Nanobody variants against a Sphingobacterium rhodanese domain-containing protein

The starting design is a 122-residue nanobody (VHH) that sits against helices and loops of a rhodanese domain-containing protein from Sphingobacterium, using CDR2, CDR3 and part of its framework. All structures and binding outcomes here are computed, not measured.

Target sequence: MIKILTLPEFKAQIENKPVQLLDVRTEMEYDLGKIEGSTLINVQSSDFEELAAQKVNLDEPIYLYCRSGMRSQIAAKLLENIGAKEIYDLQGGYVSWIQNNK

Starting design: QVQLQESGGGLVQPGGSLRLSCAASGFDFSSSLMSWVRQAPGEGREWVSSIRTSTGRTYYDDSVKGRFTIARDNVKNTLYLLMDSLKSDDTAVYYCTTVVIDEETGDATDVWGQGTQVTVSS

Structure prediction before any mutation:
């Protein structure tokens, strides 16, 4: 199951509880700014699927984002293909997050 | 200068086939995650398929699985989408897209072609 969440929905679900939060952007993007508590796994890396299987519990909910939403939609499908069960994608990505969390 | 240019769209009857091409230049095509995305009038963008050009590993949306085939040619820097068994619901502008990383700044840029129209007459 893959669901795109609006910023308010995403924020409400990841605040005040431990979740698996993935940033699927590049390391350089991550170093310049990220959502607190996120783990970086670059979707463009050829080892993305292997790293995800090692670092993420595929049987638990996964929250993910990229810069603007496209990479994370692709990442969600790749994760589902390797066995992820429940995936939530941030609509509008990190750009939406920083515009509304100044 | 990074460029993606799609071609091969057209008008086709239901059940027909088309081959789309996307000529790429100005970035390392052979180490990319290349994608096709489509957009019907008045609707949002819908991911169709992706390929990792280095390994040839492919991914498809369930709505096109078994009907569409994504392919790449790392010598010609060209992405393809072979579309079979076309339906009216496949009518859309088809874009090739990727993310390009600026080696100097580390900035990621979403790069899109201009799109090619596919129309499946009902």
């Amino acid at each position: 199951m893959i669901k795109i969440l609006t910023l308010p929905e995403f924020k409400a679900q990841i605040e005040n509880k431990p979740v698996q939060l993935l940033d699927v952007r590049t390391e350089m993007e991550y170093d310049l700014g990220k959502i607190e508590g996120s783990t970086l796994i670059n979707v463009q890396s050829s080892d993305f699927e292997e790293l995800a299987a090692q670092k993420v519990n595929l049987d638990e909910p996964i929250y993910l984002y990229c810069r603007s939403g496209m990479r994370s939609q692709i990442a969600a499908k790749l994760l589902e293909n390797i066995g992820a069960k429940e995936i939530y994608d941030l609509q509008g990505g990190y750009v939406s997050w920083i515009q509304n969390n100044k | 200068q990074v460029q993606l240019q799609e071609s091969g769209g057209g008008l086709v009857q239901p059940g027909g086939s088309l081959r789309l091409s996307c000529a790429a230049s100005g970035f390392d095509f052979s180490s990319s995650l290349m994608s096709w995305v489509r957009q019907a009038p008045g609707e949002g963008r819908e991911w169709v398929s992706s390929i990792r050009t280095s390994t040839g590993r492919t991914y498809y949306d369930d709505s096109v699985k078994g009907r569409f085939t994504i392919a790449r040619d790392n010598v010609k820097n060209t992405l393809y989408l072979l579309m079979d068994s076309l339906k009216s619901d496949d009518t859309a502008v088809y874009y090739c897209t990727t993310v390009v990383i600026d080696e100097e700044t580390g900035d990621a840029t979403d790069v899109w072609g201009q799109g090619t129209q596919v129309t499946v007459s009902s």

Numbering is sequential along each chain, with no antibody scheme. In CDR2, Arg52 hydrogen bonds to the backbone of the target loop at Val43, Gln44 and Ser45, and both Arg52 and Tyr59 engage target Glu49. From the framework, Val37 and Trp112 cover target Met70, Trp47 lies against target Ile74 and Lys77, and Asp62 pairs with that lysine. CDR3 reaches target Thr26, Glu29, Gln44, Arg67, Ser68 and Arg71. Each variant is compared with the parent sequence, meaning the best design up to that point.

1. Model output for L33N+S54R: impaired binding. In the parent sequence, CDR1 Leu33 grazes target Val43 and Ile74, while CDR2 Ser54 just reaches target Ser46. The variant has no reliable pose. A polar group beside hydrophobic residues or a bulky charge beside the loop could each be responsible.

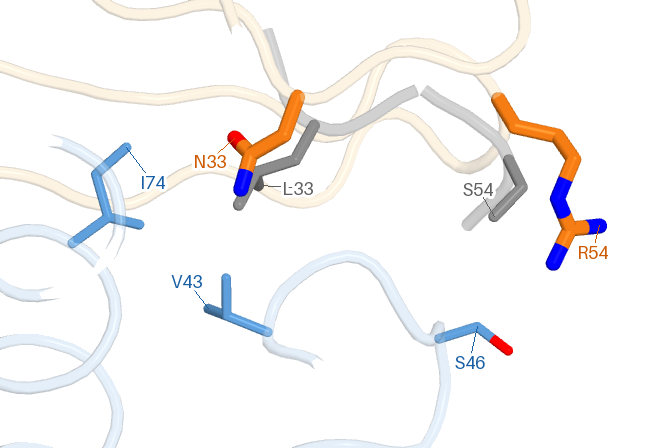
L33N+S54R near target Val43, Ser46 and Ile74, with old side chains in gray, new ones in orange and target residues in blue. These views use one predicted model apiece and draw its polar contacts as dashes; some don't hold up in repeat predictions, and the text doesn't count them.

2. With Y59D, the binder is predicted to bind about as strongly. CDR2 Tyr59 hydrogen bonds to target Glu49 and rests on Leu78. Aspartate keeps the Leu78 contact and hydrogen bonds to target Asn81, but puts a like charge near Glu49. Binder Arg57 gains a salt bridge with Glu49, while binder Ala108 loses its backbone bond to target Arg67. These changes may cancel, and Tyr59 stays.

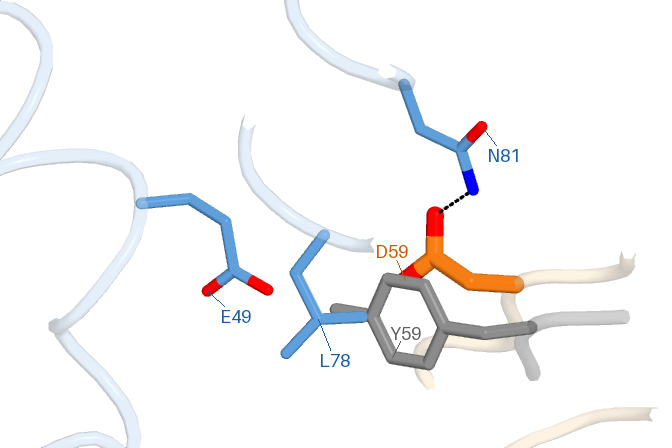
Y59D with target Glu49, Leu78 and Asn81.

3. As a variant of the parent sequence, L33M+R52W is a weaker predicted binder. Leu33 makes only light contact, whereas Arg52 supplies the loop hydrogen bonds and a salt bridge to target Glu49. That makes tryptophan a plausible culprit, but the edits come together and yield no dependable pose.

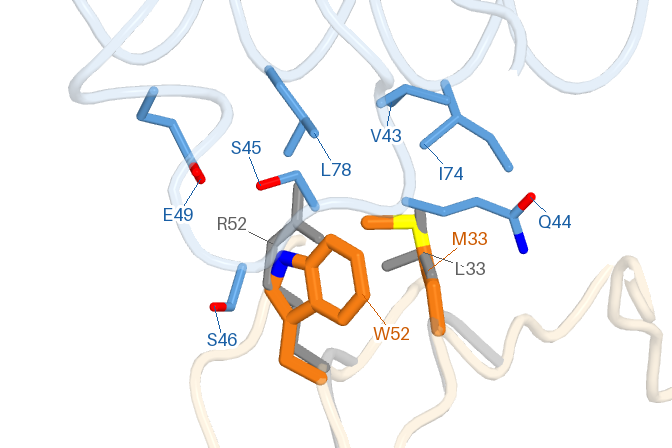
L33M+R52W with target Val43 through Ser46, Glu49, Ile74 and Leu78.

4. The binder bearing S50W underperforms the parent sequence in the prediction. CDR2 Ser50 lightly touches target Ile74, and the variant cannot be placed with confidence. There may simply be too little room here for an indole ring.

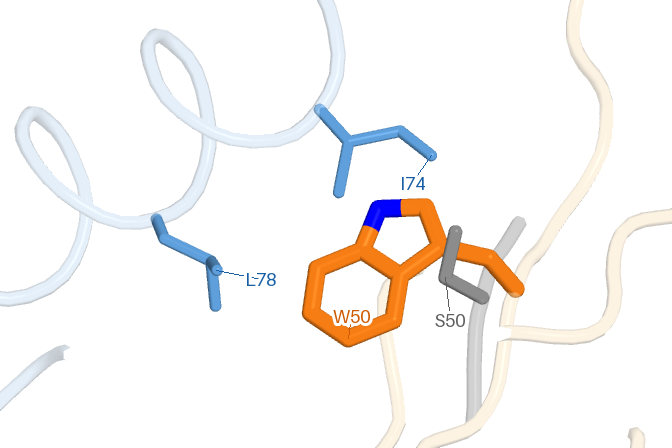
S50W with target Ile74 and Leu78.

5. R52Y makes predicted binding stronger. Tyrosine gives up arginine's salt bridge and its bonds to the target backbone at Gln44 and Ser45. It keeps the bond to Val43 and lies against target Gln44, Ser45, Ser46 and Leu78. Binder Arg57 takes over the salt bridge with target Glu49, which binder Tyr59 now also packs against. The ring probably helps by adding surface contact while its hydroxyl still reaches the loop. R52Y joins the parent sequence.

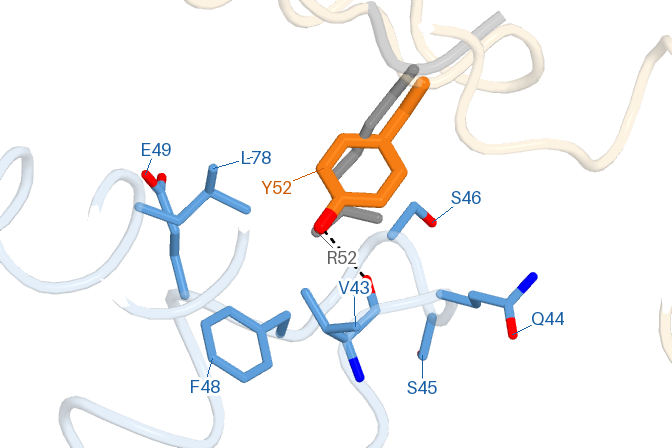
R52Y with target Val43 through Ser46, Phe48, Glu49 and Leu78.

6. For L33D+Y59V, predicted affinity declines sharply. In the parent sequence, Leu33 rests on target Val43, and Tyr59 contacts target Glu49, Leu78 and Asn81. No trustworthy pose emerges. Burying an aspartate is likely costly, and valine lacks tyrosine's reach and hydroxyl, so either edit could contribute.

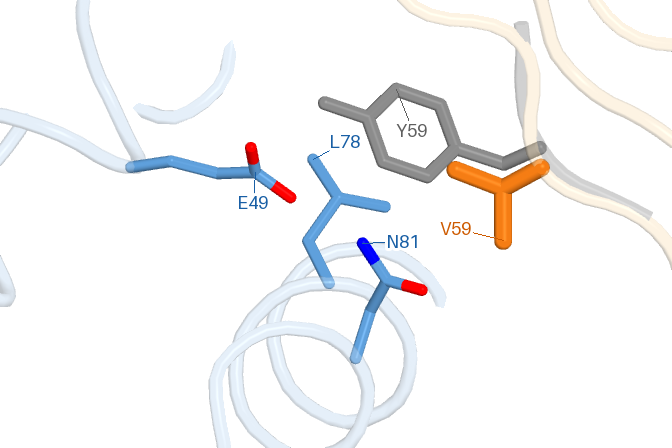
Y59V, with the variant laid onto the earlier design's pose, beside target Glu49, Leu78 and Asn81.

7. Model output for S35A: essentially unaltered binding. Serine and alanine at this CDR1 position both just brush target Ile74, suggesting that the hydroxyl adds little. The edit is not kept.

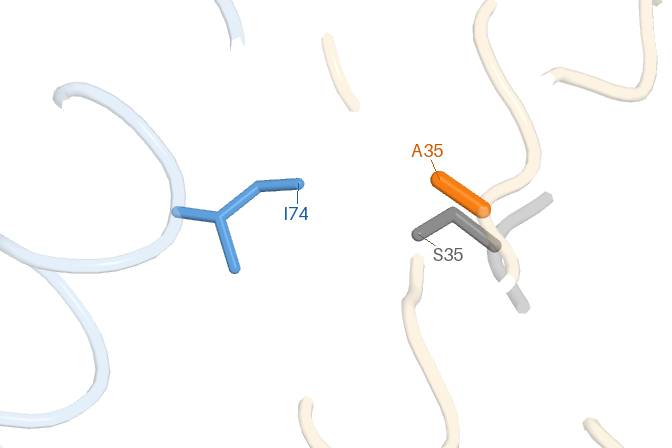
S35A with target Ile74.

8. Given Y52L+S54G, the binder is expected to bind far less strongly, and its pose is uncertain. Leucine cannot reproduce the hydrogen bond from Tyr52 to target Val43. Ser54 hardly contacts the target, but glycine could loosen CDR2, so neither edit can be singled out.

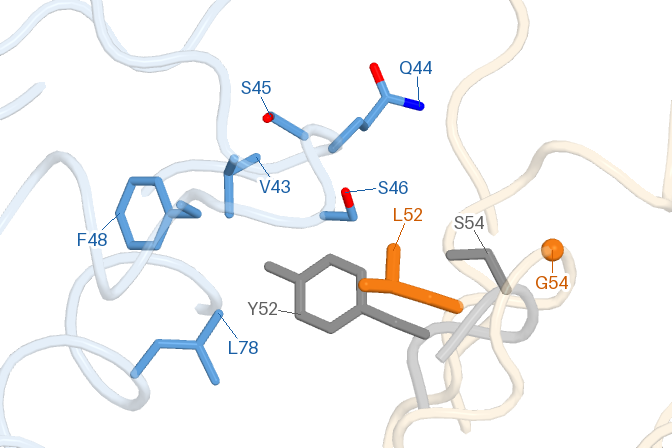
Y52L+S54G with target Val43 through Ser46, Phe48 and Leu78.

9. S54Y+T105L is modelled as about as effective a binder as the parent sequence. Ser54 skims target Ser46, and CDR3 Thr105 skims target Met28 and Leu32. Neither larger replacement finds a lasting contact, and target Lys77 merely switches its salt bridge from binder Asp61 to Asp62. Both edited positions appear peripheral, and neither edit is kept.

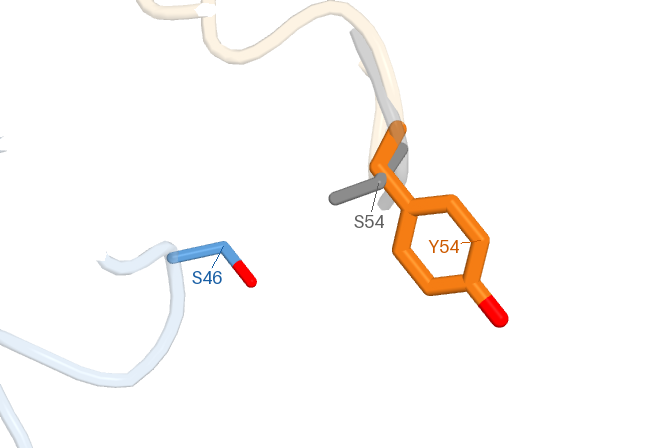
S54Y with target Ser46.

10. The binder bearing Y52W falls far short of the parent sequence in predicted binding. Tyr52 bonds to the target's Val43 backbone and fits between that loop and Leu78, while tryptophan gives no reliable pose. An aromatic ring alone seems insufficient, so tyrosine's size and hydroxyl probably matter.

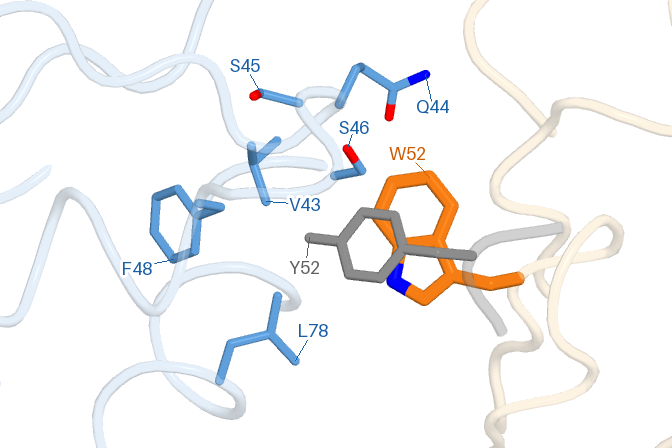
Y52W with target Val43 through Ser46, Phe48 and Leu78.

11. S35G+Y52W makes computed binding far weaker, again without a settled pose. Removing the small binder side chain near target Ile74 does not rescue Y52W, which causes a large loss by itself. Glycine's own effect remains unknown.

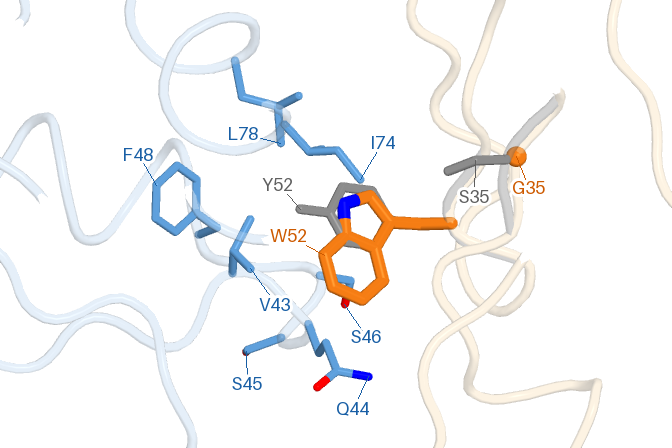
S35G+Y52W laid onto the earlier design's pose, with target Val43 through Ser46, Phe48, Ile74 and Leu78.

12. For D107I, predicted affinity improves. Neither aspartate nor isoleucine at this CDR3 position holds a steady contact with the target, so contacts do not explain the gain. An effect on loop shape or overall charge is possible. D107I is carried forward.

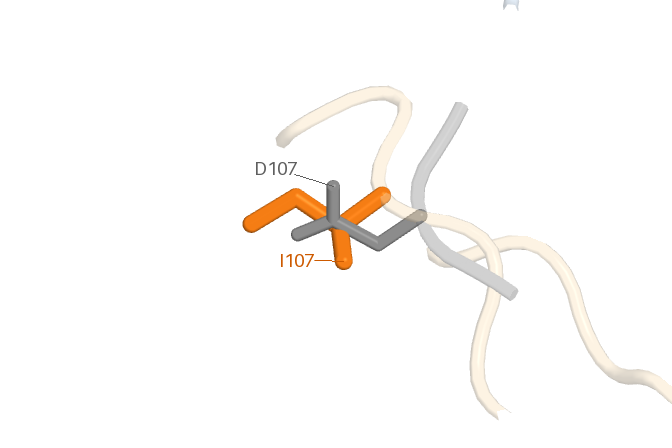
D107I, with no target residue close enough to be drawn.

13. Model output for Y52A+S54T: severely impaired binding. In this parent sequence, Tyr52 bonds to the target backbone at Val43 and Ser45 and touches Ser46 and Leu78, while Ser54 makes only marginal contact. The variant cannot be placed reliably. Loss of the tyrosine is the likelier cause, though threonine may contribute.

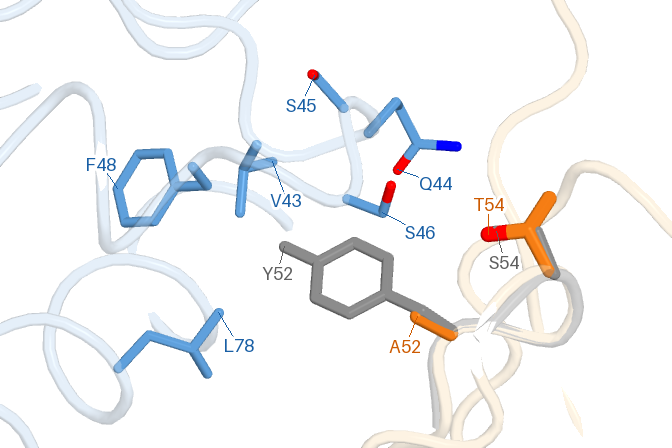
Y52A+S54T laid onto the earlier design's pose, with target Val43 through Ser46, Phe48 and Leu78.

14. With Y59R, the binder is expected to bind less strongly. Arginine forms a salt bridge with target Glu49 and still touches Leu78, but loses tyrosine's packing against Glu49 and Asn81. Binder Arg57 already pairs with that glutamate, so a second positive charge may not repay the loss of the ring.

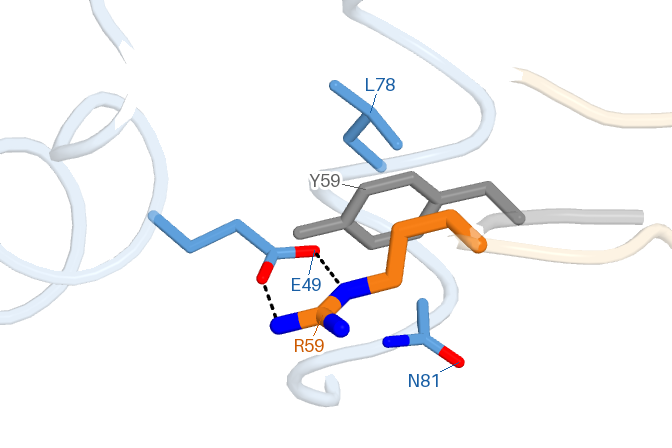
Y59R with target Glu49, Leu78 and Asn81.

15. As a variant of the parent sequence, T98V is a roughly equal predicted binder. Neither side chain at this CDR3 position engages the target consistently. Binder Tyr52 picks up contact with target Gln44 without evident benefit, and Thr98 stays.

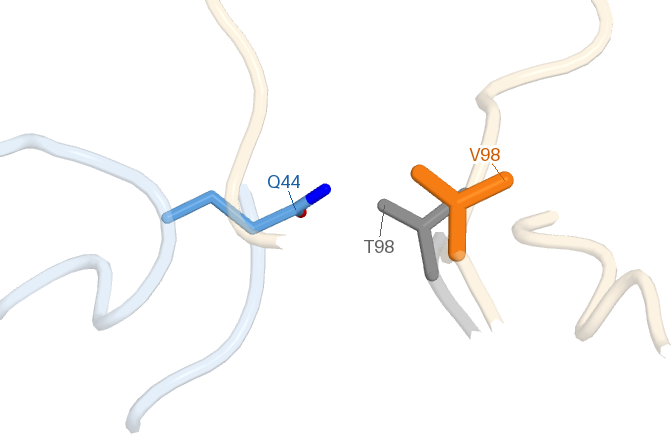
T98V with target Gln44.

16. The binder bearing L33W+T97I is predicted to underperform the parent sequence. Trp33 extends beyond leucine's contact with target Val43 to Gln44, Arg71 and Ile74. In CDR3, Ile97 presses on target Met70, which threonine only grazes. Binder Trp47 gains target Leu78, while binder Tyr52 gains target Gln44 but loses Leu78 and its bond to Ser45. The added bulk may nudge Tyr52 out of a better fit.

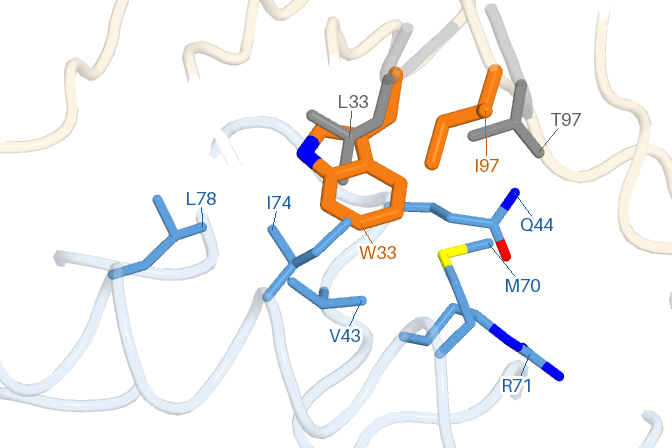
L33W+T97I with target Val43, Gln44, Met70, Arg71, Ile74 and Leu78.

17. V99A+I101D makes predicted binding far stronger. In CDR3, Ala99 keeps valine's contact with target Arg71, and Asp101 trades isoleucine's packing against target Thr26 for a hydrogen bond to Gln44. New backbone hydrogen bonds link binder Tyr60 to target Asn81 and binder Gly106 to target Thr26, and binder Ile107 now meets target Glu29. A smaller side chain and a polar partner for Gln44 may together let the loop settle better, though their shares cannot be separated. Both edits are kept.

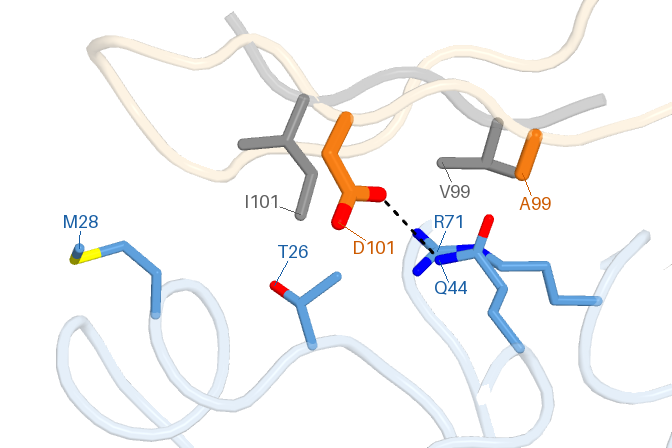
V99A+I101D with target Thr26, Met28, Gln44 and Arg71.

The best design overall carries R52Y+V99A+I101D+D107I. It has a confidently modelled interface and is predicted to bind far better than the start.

Final sequence: QVQLQESGGGLVQPGGSLRLSCAASGFDFSSSLMSWVRQAPGEGREWVSSIYTSTGRTYYDDSVKGRFTIARDNVKNTLYLLMDSLKSDDTAVYYCTTAVDDEETGIATDVWGQGTQVTVSS

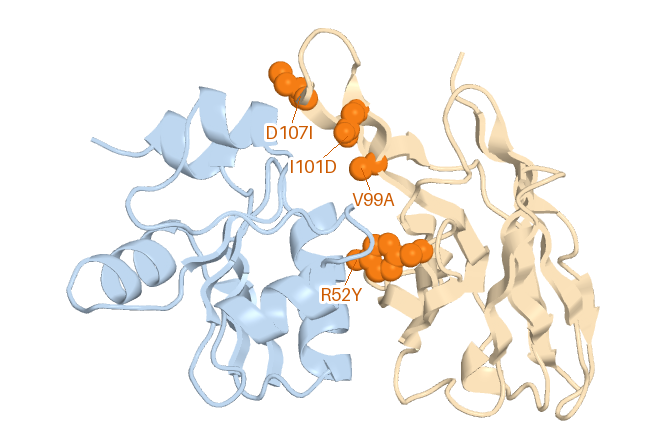
The whole final complex, with the target in pale blue, the binder in pale orange and side chains that differ from the start as orange spheres.

For this target, the predictions favor tyrosine at binder position 52, bonding to the target's Val43 backbone and packing between that loop and Leu78. Beside it, Arg57 supplies the positive charge for target Glu49, and Tyr59 adds a hydrogen bond and ring contacts. Binder Trp47 and Asp61 give target Lys77 an aromatic surface and an acidic partner, while binder Thr97 and Trp112 help cover target Met70. In CDR3, the favored combination is a small residue at 99, aspartate at 101 facing target Gln44, and isoleucine over aspartate at 107.

The predictions argue against tryptophan at binder positions 50 or 52, and against arginine at 59 when target Glu49 already has a partner. They also favor keeping Leu33 and not shrinking Tyr52, although that evidence comes only from paired edits.